DNA-Deoxyinosine Glycosylase and a Nanobody: Mutation Handout

The target is a bacterial DNA-deoxyinosine glycosylase.
Target sequence: MQIHSFGPIVDENSKVLILGSIPGVKSLEKNQYYGHPRNQFWKIIYTMFDEKVEEDYEKKVRFLLTHKIALWDVVKSCYREGSLDSNIKKPEINDFGMLFSKYPNIKFIFFNGSKAEEIFKRKVDKELVRGKQLFRLPSTSPARAISFNEKLKYWMKIKEYLKE
Starting binder, a nanobody numbered sequentially along its chain: QVQLQESGGGLVQAGGSLRLSCAASGSILGLNSLGWYRQAPGKQRELVAAINSGGSTNYANSVKGRFTISRDNAANTVYLQMNSLKPEDTAVYYCNVLAGSEGGGFSLYWGQGTQVTVSS

Predicted structure:
């Protein structure tokens, strides 16, 4: 099945960019980033700021952007069976040259999971990230079997770089 | 390009009222929500109120019961009625718009801000 990722959630004030690999099946069905009810992304983001997760998607998007957090995926389109990152075939990569040129305040890139980082570092020109810092975080996917509190410990690093 | 034009700020005594307005114009796929944020000296910018296209609202706890957000969808204009103002409400108030883009993307666009000063 050929699938296409979403457009970025981003504005001129964004400092941190969070990258997944490509949306899962439930996210595509809902037309929302991290739409699977067991994906812990939104709960982690809100907990980082001592807030309760909101149900309304537009409020979630506002919450990210007002905290200077942008969101995208590495893969623009691919062929995939199911939602597993290991099943990604023939990936076409999003245009990060355009993104970083248009949004130059993005200085810190956090990969949601190792597959996103692997594809990015293999396919994206190193010159495009000169002057930026790259970090890997444990995946928020329900397939990643570590506790919420353990994931949160790693994800809290984002707040350190929002202060800079 | 989205353009935001704010008005209604100024100096007011504690207990008084002000009404802010912000008109959004320009080339956007659609206005999903409109909002007001504020920033006091030495503090981070914080949400005051937001209203989505369907009229659903969201308020900071510090302003609930005193401030009311509303929108005129035909004019792409958002209003903030601020009653029972306190010196703690002194800040630059910023309008913003959350606008959708192709493929399910979003951006926030910000106004230049209007000063609200509440004297004791």
């Amino acid at each position: 099945m050929q699938i296409h990722s979403f457009g970025p959630i981003v504005d001129e004030n964004s400092k941190v960019l969070i990258l997944g690999s490509i949306p899962g099946v439930k996210s595509l069905e809902k037309n929302q980033y991290y739409g699977h009810p067991r994906n812990q992304f939104w709960k982690i983001i809100y907990t980082m700021f001592d807030e309760k997760v909101e149900e309304d998607y537009e409020k979630k998007v506002r919450f990210l952007l007002t905290h200077k957090i942008a969101l995208w995926d590495v893969v623009k389109s691919c062929y995939r069976e199911g939602s597993l990152d290991s099943n990604i075939k023939k990936p076409e990569i999003n245009d990060f040259g355009m993104l970083f040129s248009k949004y130059p305040n993005i200085k810190f890139i956090f990969f949601n999971g190792s597959k996103a980082e692997e594809i990015f570092k293999r396919k994206v020109d190193k010159e495009l990230v000169r002057g930026k810092q790259l970090f890997r975080l444990p995946s928020t996917s329900p397939a990643r079997a570590i506790s919420f509190n353990e994931k949160l410990k790693y994800w809290m690093k984002i707040k350190e770089y929002l202060k800079e | 390009q989205v353009q935001l034009q704010e008005s209604g700020g100024g100096l007011v005594q504690a207990g008084g009222s002000l009404r802010l307005s912000c008109a959004a114009s320009g080339s956007i796929l659609g206005l999903n929500s409109l909002g007001w944020y504020r920033q006091a000296p030495g503090k981070q910018r914080e949400l005051v109120a937001a209203i989505n296209s369907g009229g659903s609202t969201n308020y900071a706890n510090s302003v609930k019961g005193r401030f009311t957000i509303s929108r005129d969808n035909a004019a792409n204009t958002v209003y903030l009625q601020m009653n029972s103002l306190k010196p703690e409400d002194t800040a630059v108030y910023y309008c913003n718009v959350l606008a959708g883009s192709e493929g399910g993307g979003f951006s926030l666009y910000w106004g230049q801000g209007t000063q609200v000063t509440v004297s004791s």
Every structure here is a computed model, and every reported effect on binding comes from a computational interface score rather than an experiment.

1. Q: Ser107 lies in CDR3 of the starting binder. What does the mutation S107E do?
A: Predicted affinity is about the same, so the working design keeps serine. In the model, the Ser107 side chain hydrogen-bonds to the backbone of the target's Val10. Glu107 gives that up, but it hydrogen-bonds to the target's Tyr103 and rests against Tyr103 and Asp11. One polar contact replaces another, which may be why little changes; the negative charge beside Asp11 could also offset some of the benefit.

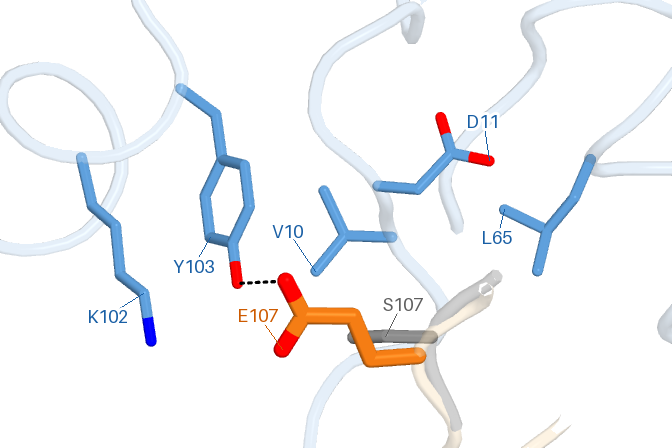
S107E in close-up, with the old side chain in gray, the new one in orange and target residues Val10, Asp11, Leu65, Lys102 and Tyr103 in blue. In every panel, a dashed line is a polar contact in that particular model; the text counts only contacts that most of the models share.

2. Q: Leu98 is also in CDR3. What happens with L98F, which swaps a branched aliphatic side chain for an aromatic ring?
A: This mutant is far less likely to bind, by the model, and leucine stays. Leu98 nestles against the target's Glu58, Val61 and Arg62. With Phe98, the prediction no longer settles on a reliable placement of the binder, so there are no new contacts to read. Both side chains are hydrophobic, so the larger size of phenylalanine is a more likely culprit than any change in polarity.

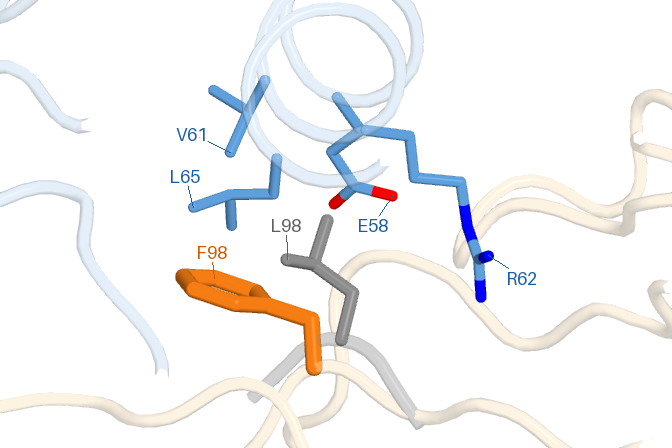
L98F laid onto the earlier design's pose, near target residues Glu58, Val61, Arg62 and Leu65.

3. Q: Ser33 sits in CDR1. How does the mutant S33Y compare with the working design?
A: The mutation is predicted to be severely damaging and is not carried forward. Ser33 is a small residue that hydrogen-bonds to the target's Arg62 through both its backbone and its side chain. Once tyrosine takes its place, the model finds no dependable binding arrangement. Tyrosine can still form hydrogen bonds, so the likelier problem is its bulk at a position where a small side chain sits close to the target.

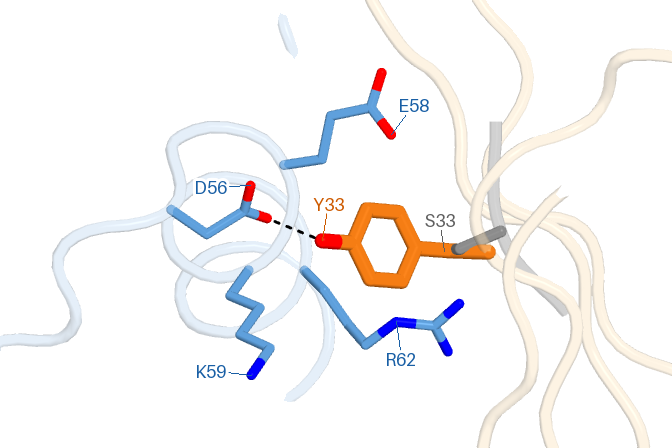
S33Y in close-up, with target residues Asp56, Glu58, Lys59 and Arg62.

4. Q: Gly35 is another CDR1 residue, and it has no side chain beyond a hydrogen. What does G35F do?
A: It is expected to hurt binding badly, and glycine remains in the working design. Gly35 makes only slight contact with the target's Arg62, so the mutation removes little direct interaction. Even so, the mutant has no trustworthy predicted pose. A plausible reading is that the space around this glycine cannot take a large aromatic ring, though the contacts alone cannot show whether the trouble lies at the interface or within the nanobody.

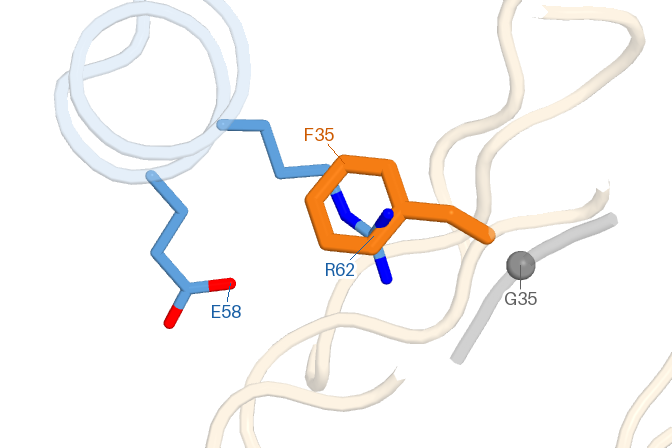
G35F laid onto the earlier design's pose, with target residues Glu58 and Arg62.

5. Q: Phe106 is in CDR3. What is the effect of F106D, which replaces an aromatic ring with a short, negatively charged side chain?
A: Binding is predicted to weaken drastically, so phenylalanine stays. The Phe106 ring lies against the target's Ile9, Tyr57 and Val61, while its backbone hydrogen-bonds with the backbones of Pro8 and Val10. The aspartate mutant yields no binding pose worth relying on. A charged group is a poor substitute for a ring in such largely hydrophobic surroundings, which probably accounts for much of the loss.

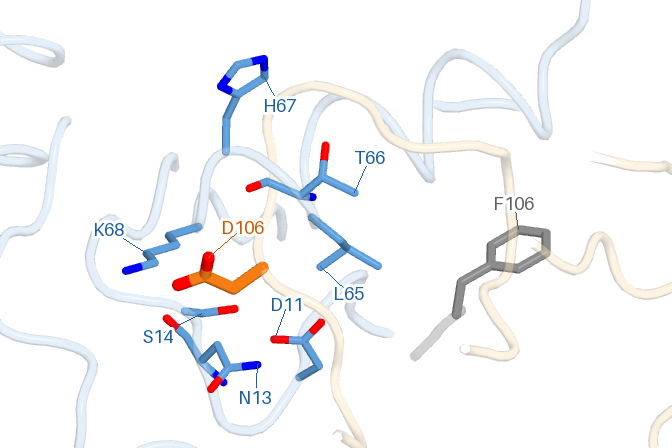
F106D laid onto the earlier design's pose, with target residues Asp11, Asn13, Ser14, Leu65, Thr66, His67 and Lys68.

6. Q: Back at Leu98 in CDR3, what does L98Y do, adding a ring that carries a hydroxyl group?
A: The model again expects a heavy loss, and Leu98 is retained. The leucine's contacts with the target's Glu58, Val61 and Arg62 are not replaced by anything that can be read with confidence, because the predicted complex is unreliable. Phenylalanine had the same fate here. Since the two aromatic residues differ in polarity but are both larger than leucine, size remains the simpler explanation.

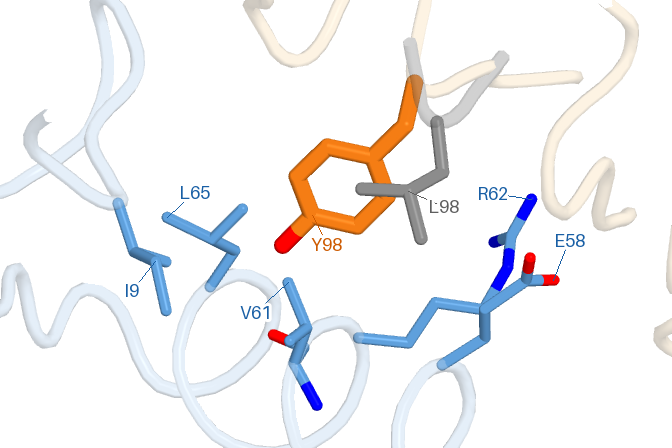
L98Y laid onto the earlier design's pose, near target residues Ile9, Glu58, Val61, Arg62 and Leu65.

7. Q: Phe106 in CDR3 comes up once more. What does F106Y do, keeping the ring and adding a hydroxyl group?
A: This mutation is predicted to strengthen binding, and the mutant becomes the working design. Tyr106 keeps the backbone hydrogen bonds with the target's Pro8 and Val10, and its ring still lies against Ile9 and Val61. The contact with Tyr57 disappears. Keeping an aromatic ring fits with keeping most of the old contacts, but nothing in the contact list explains why tyrosine should do better than phenylalanine.

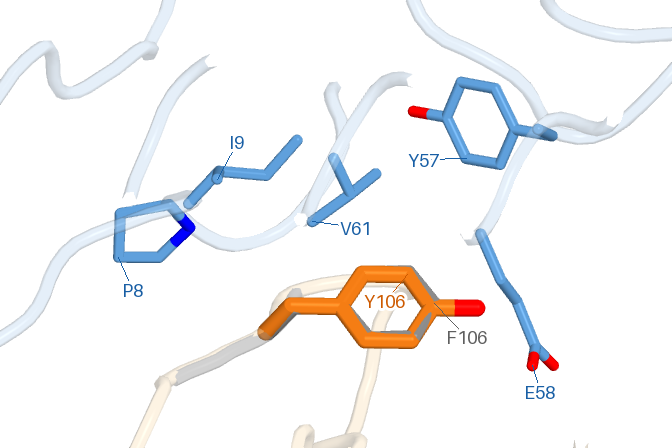
F106Y in close-up, with target residues Pro8, Ile9, Tyr57, Glu58 and Val61.

8. Q: Asn58 belongs to CDR2. What does N58Y do to the current working design?
A: It is predicted to be tolerated, with no clear change either way, and asparagine is kept. Asn58 rests on the target's Lys59, whereas Tyr58 makes only marginal contact with it. Elsewhere, the binder's Tyr37 gains hydrogen bonds to the target's Arg62 and Thr66. Those gains may balance the weaker contact at position 58, which would fit the flat result.

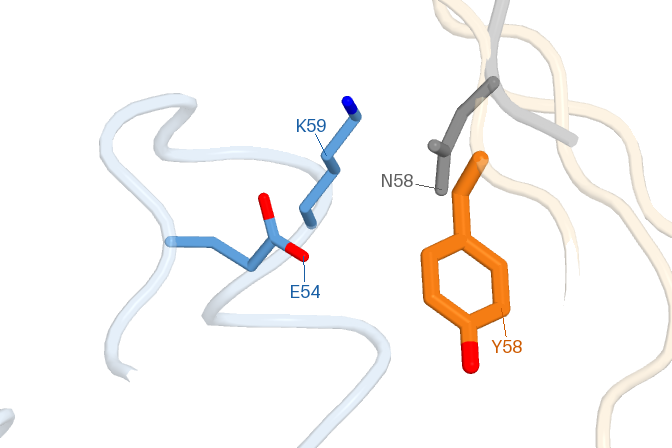
N58Y in close-up, with target residues Glu54 and Lys59.

9. Q: Ser107 in CDR3 returns with a different replacement. What does S107P do?
A: The mutant is much less likely to bind, by the model, so serine stays in place. Proline's side chain cannot make the hydrogen bond that Ser107 forms with the backbone of the target's Val10, and no credible pose emerges. That missing bond is unlikely to be the whole story, because S107E also lost it and was tolerated in the starting design. Proline's rigid ring may not suit the shape of the loop here.

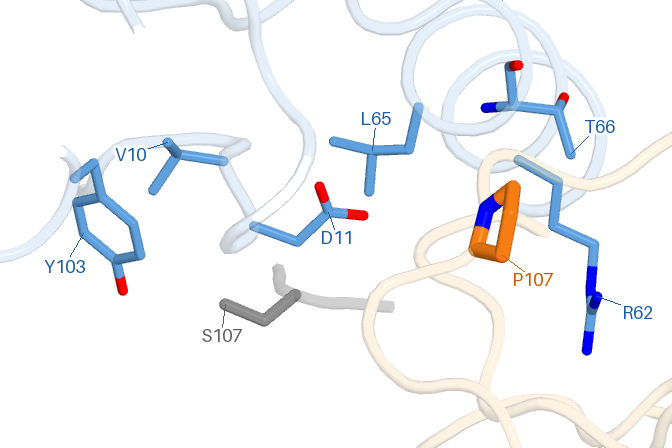
S107P laid onto the earlier design's pose, with target residues Val10, Asp11, Arg62, Leu65, Thr66 and Tyr103.

10. Q: Gly103 is in CDR3. What does G103I do, placing a branched hydrophobic side chain where there was none?
A: The mutation is predicted to be advantageous, and it joins F106Y in the working design. Gly103 shares a backbone-to-backbone hydrogen bond with the target's Gly7. Ile103 loses it but lies against Pro8 and Met98, a sensible match of hydrophobic groups that may underlie the gain. The rest of the interface shifts too: the binder's Leu31 now touches Glu58 and Tyr37 hydrogen-bonds to Arg62 and Thr66, while Tyr106 loses its contacts with Ile9 and Val61.

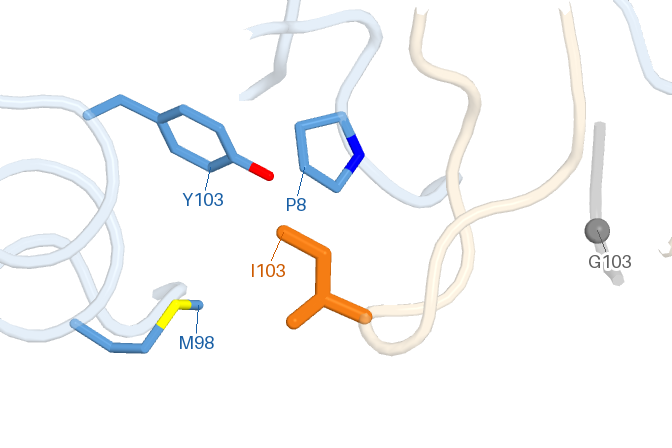
G103I in close-up, with the old binder laid onto the new pose and target residues Pro8, Met98 and Tyr103.

11. Q: Gly105 lies a little further along CDR3. What does G105P do?
A: Predicted affinity is far lower, and the working design keeps glycine. Gly105 only grazes the target's Gly7 and Pro8, so the lost contacts are too minor to explain the size of the drop. The proline mutant has no firmly predicted pose. Glycine is the most flexible residue and proline among the most rigid, so a loop that can no longer adopt its shape is a reasonable suspicion.

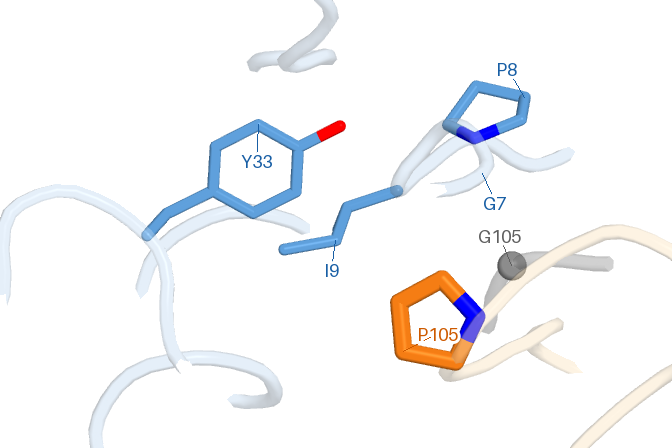
G105P laid onto the earlier design's pose, with target residues Gly7, Pro8, Ile9 and Tyr33.

12. Q: Ser53 is in CDR2. What does S53R do, introducing a long, positively charged side chain?
A: It is predicted to weaken binding, and the mutation is dropped. Ser53 hydrogen-bonds to the target's Glu58 through both backbone and side chain. Arg53 holds no lasting contact with the target, despite carrying the charge opposite to Glu58. Nearby, Asn52 loses its hydrogen bond to Asp56 and its contact with Glu58, and Ser56 loses its hydrogen bond to Lys59; Leu108 gains a contact with Arg62. The larger side chain probably disturbs this polar patch more than its charge helps.

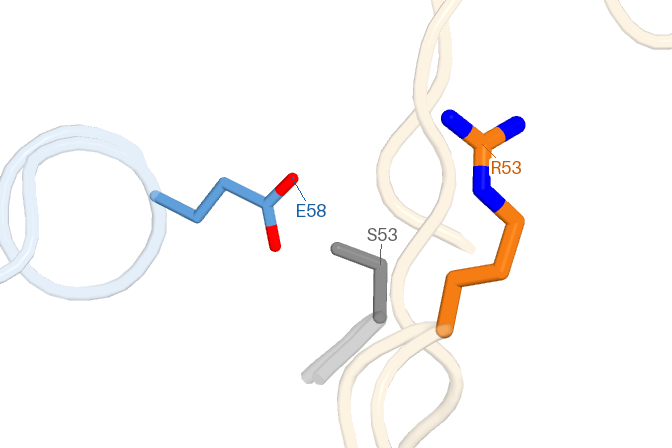
S53R in close-up, with target residue Glu58.

13. Q: Asn52 neighbors Ser53 in CDR2. What does N52K do, putting a positive charge at this position?
A: Binding is expected to suffer greatly, so asparagine stays. Asn52 hydrogen-bonds to the target's Asp56 and rests on Glu58. Lys52 forms a salt bridge with Asp56, as opposite charges can, but the contact with Glu58 goes. Other binder contacts vanish as well: Leu31 with Glu58, Tyr37's hydrogen bond to Thr66, and Ala50 with Arg62. The new salt bridge apparently does not make up for these losses.

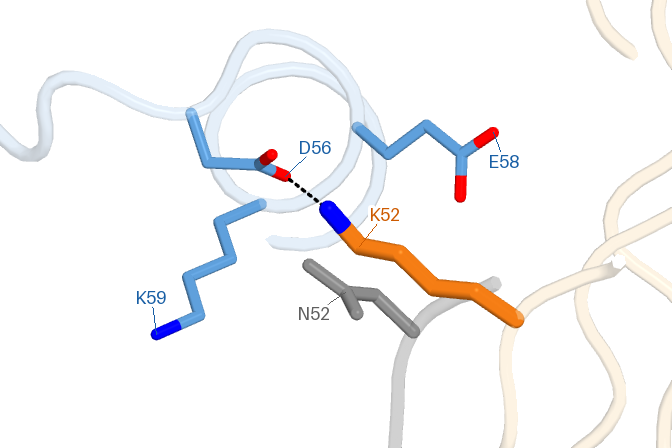
N52K in close-up, with target residues Asp56, Glu58 and Lys59.

14. Q: What does N52T do at the same CDR2 position, with a small side chain that is uncharged but still polar?
A: The model rates this mutant more likely to bind, and it becomes the working design. Thr52 gives up the hydrogen bond to the target's Asp56, yet it stays against Glu58 and adds contact with Lys59. The backbone of Ser33 also gains a hydrogen bond to Glu58, and Asn58 gains one to Glu54. Threonine's compact side chain may suit this spot better, although the improvement could equally come from the contacts gained around it.

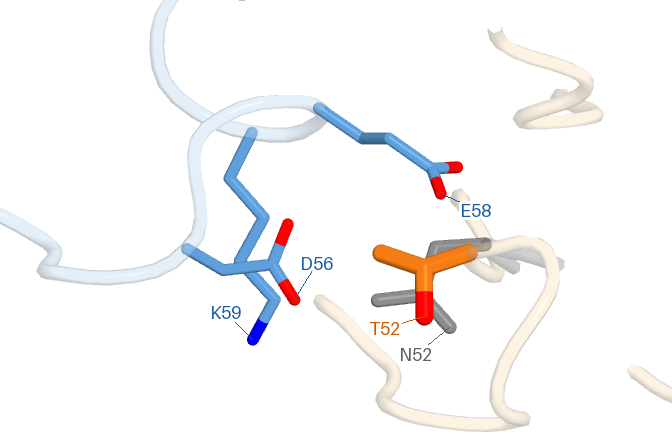
N52T in close-up, with target residues Asp56, Glu58 and Lys59.

15. Q: Leu108 sits near the end of CDR3. What does L108M do, exchanging one hydrophobic side chain for a more flexible one?
A: It makes no real difference to predicted affinity, and leucine is kept. Leu108 lies against the target's Leu65; Met108 does the same and also reaches Asp11 and Arg62. Meanwhile, Ser33 loses its backbone hydrogen bond to Glu58, and Leu98 loses its contact with Glu58. These gains and losses may roughly cancel.

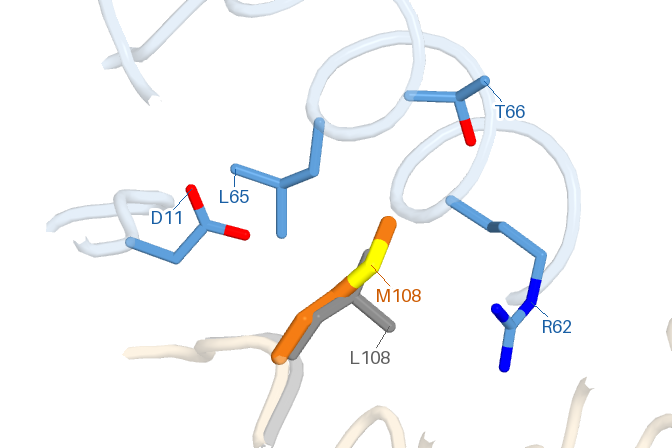
L108M in close-up, with target residues Asp11, Arg62, Leu65 and Thr66.

The overall best is the mutant carrying F106Y, G103I and N52T, which is predicted to bind far better than the starting binder.
Final sequence: QVQLQESGGGLVQAGGSLRLSCAASGSILGLNSLGWYRQAPGKQRELVAAITSGGSTNYANSVKGRFTISRDNAANTVYLQMNSLKPEDTAVYYCNVLAGSEIGGYSLYWGQGTQVTVSS

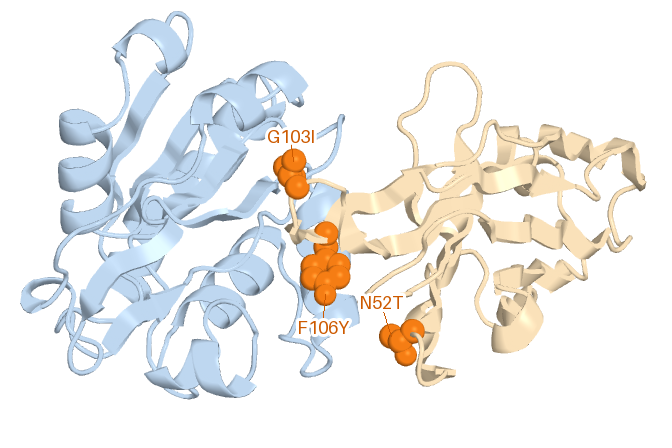
The whole final complex, with the target in pale blue, the binder in pale orange and the side chains that differ from the start as orange spheres.

What this target wants from a binder

The predictions favor a CDR3 that meets the target's hydrophobic groups with side chains of the right size. Position 98 wants leucine, since both larger aromatics are predicted to be very damaging. Position 103 favors isoleucine against Pro8 and Met98. Position 106 favors an aromatic residue, tyrosine over phenylalanine, and rejects aspartate; its backbone hydrogen bonds with Pro8 and Val10 persist in the final model. Position 108 accepts leucine or methionine, both of which touch Leu65.

Around Glu58, Lys59 and Arg62, the predictions favor small, polar residues. Serine suits position 33 better than tyrosine, and position 53 better than arginine. At position 52, threonine beats asparagine, while lysine is harmful even with its salt bridge to Asp56. Position 58 is more forgiving: asparagine and tyrosine score alike.

Some positions seem to matter for space or loop shape more than for contact. Glycine is best left at 35 and 105, where phenylalanine and proline, respectively, are predicted to be ruinous. Position 107 tolerates serine or glutamate but not proline.

The things to avoid, then, are bulky side chains in tight places, proline at the tested CDR3 positions, and an added charge that costs neighboring contacts. Several mutations shifted contacts elsewhere in the interface, so the reasons offered remain inferences, and whether any of these mutants truly binds is unknown.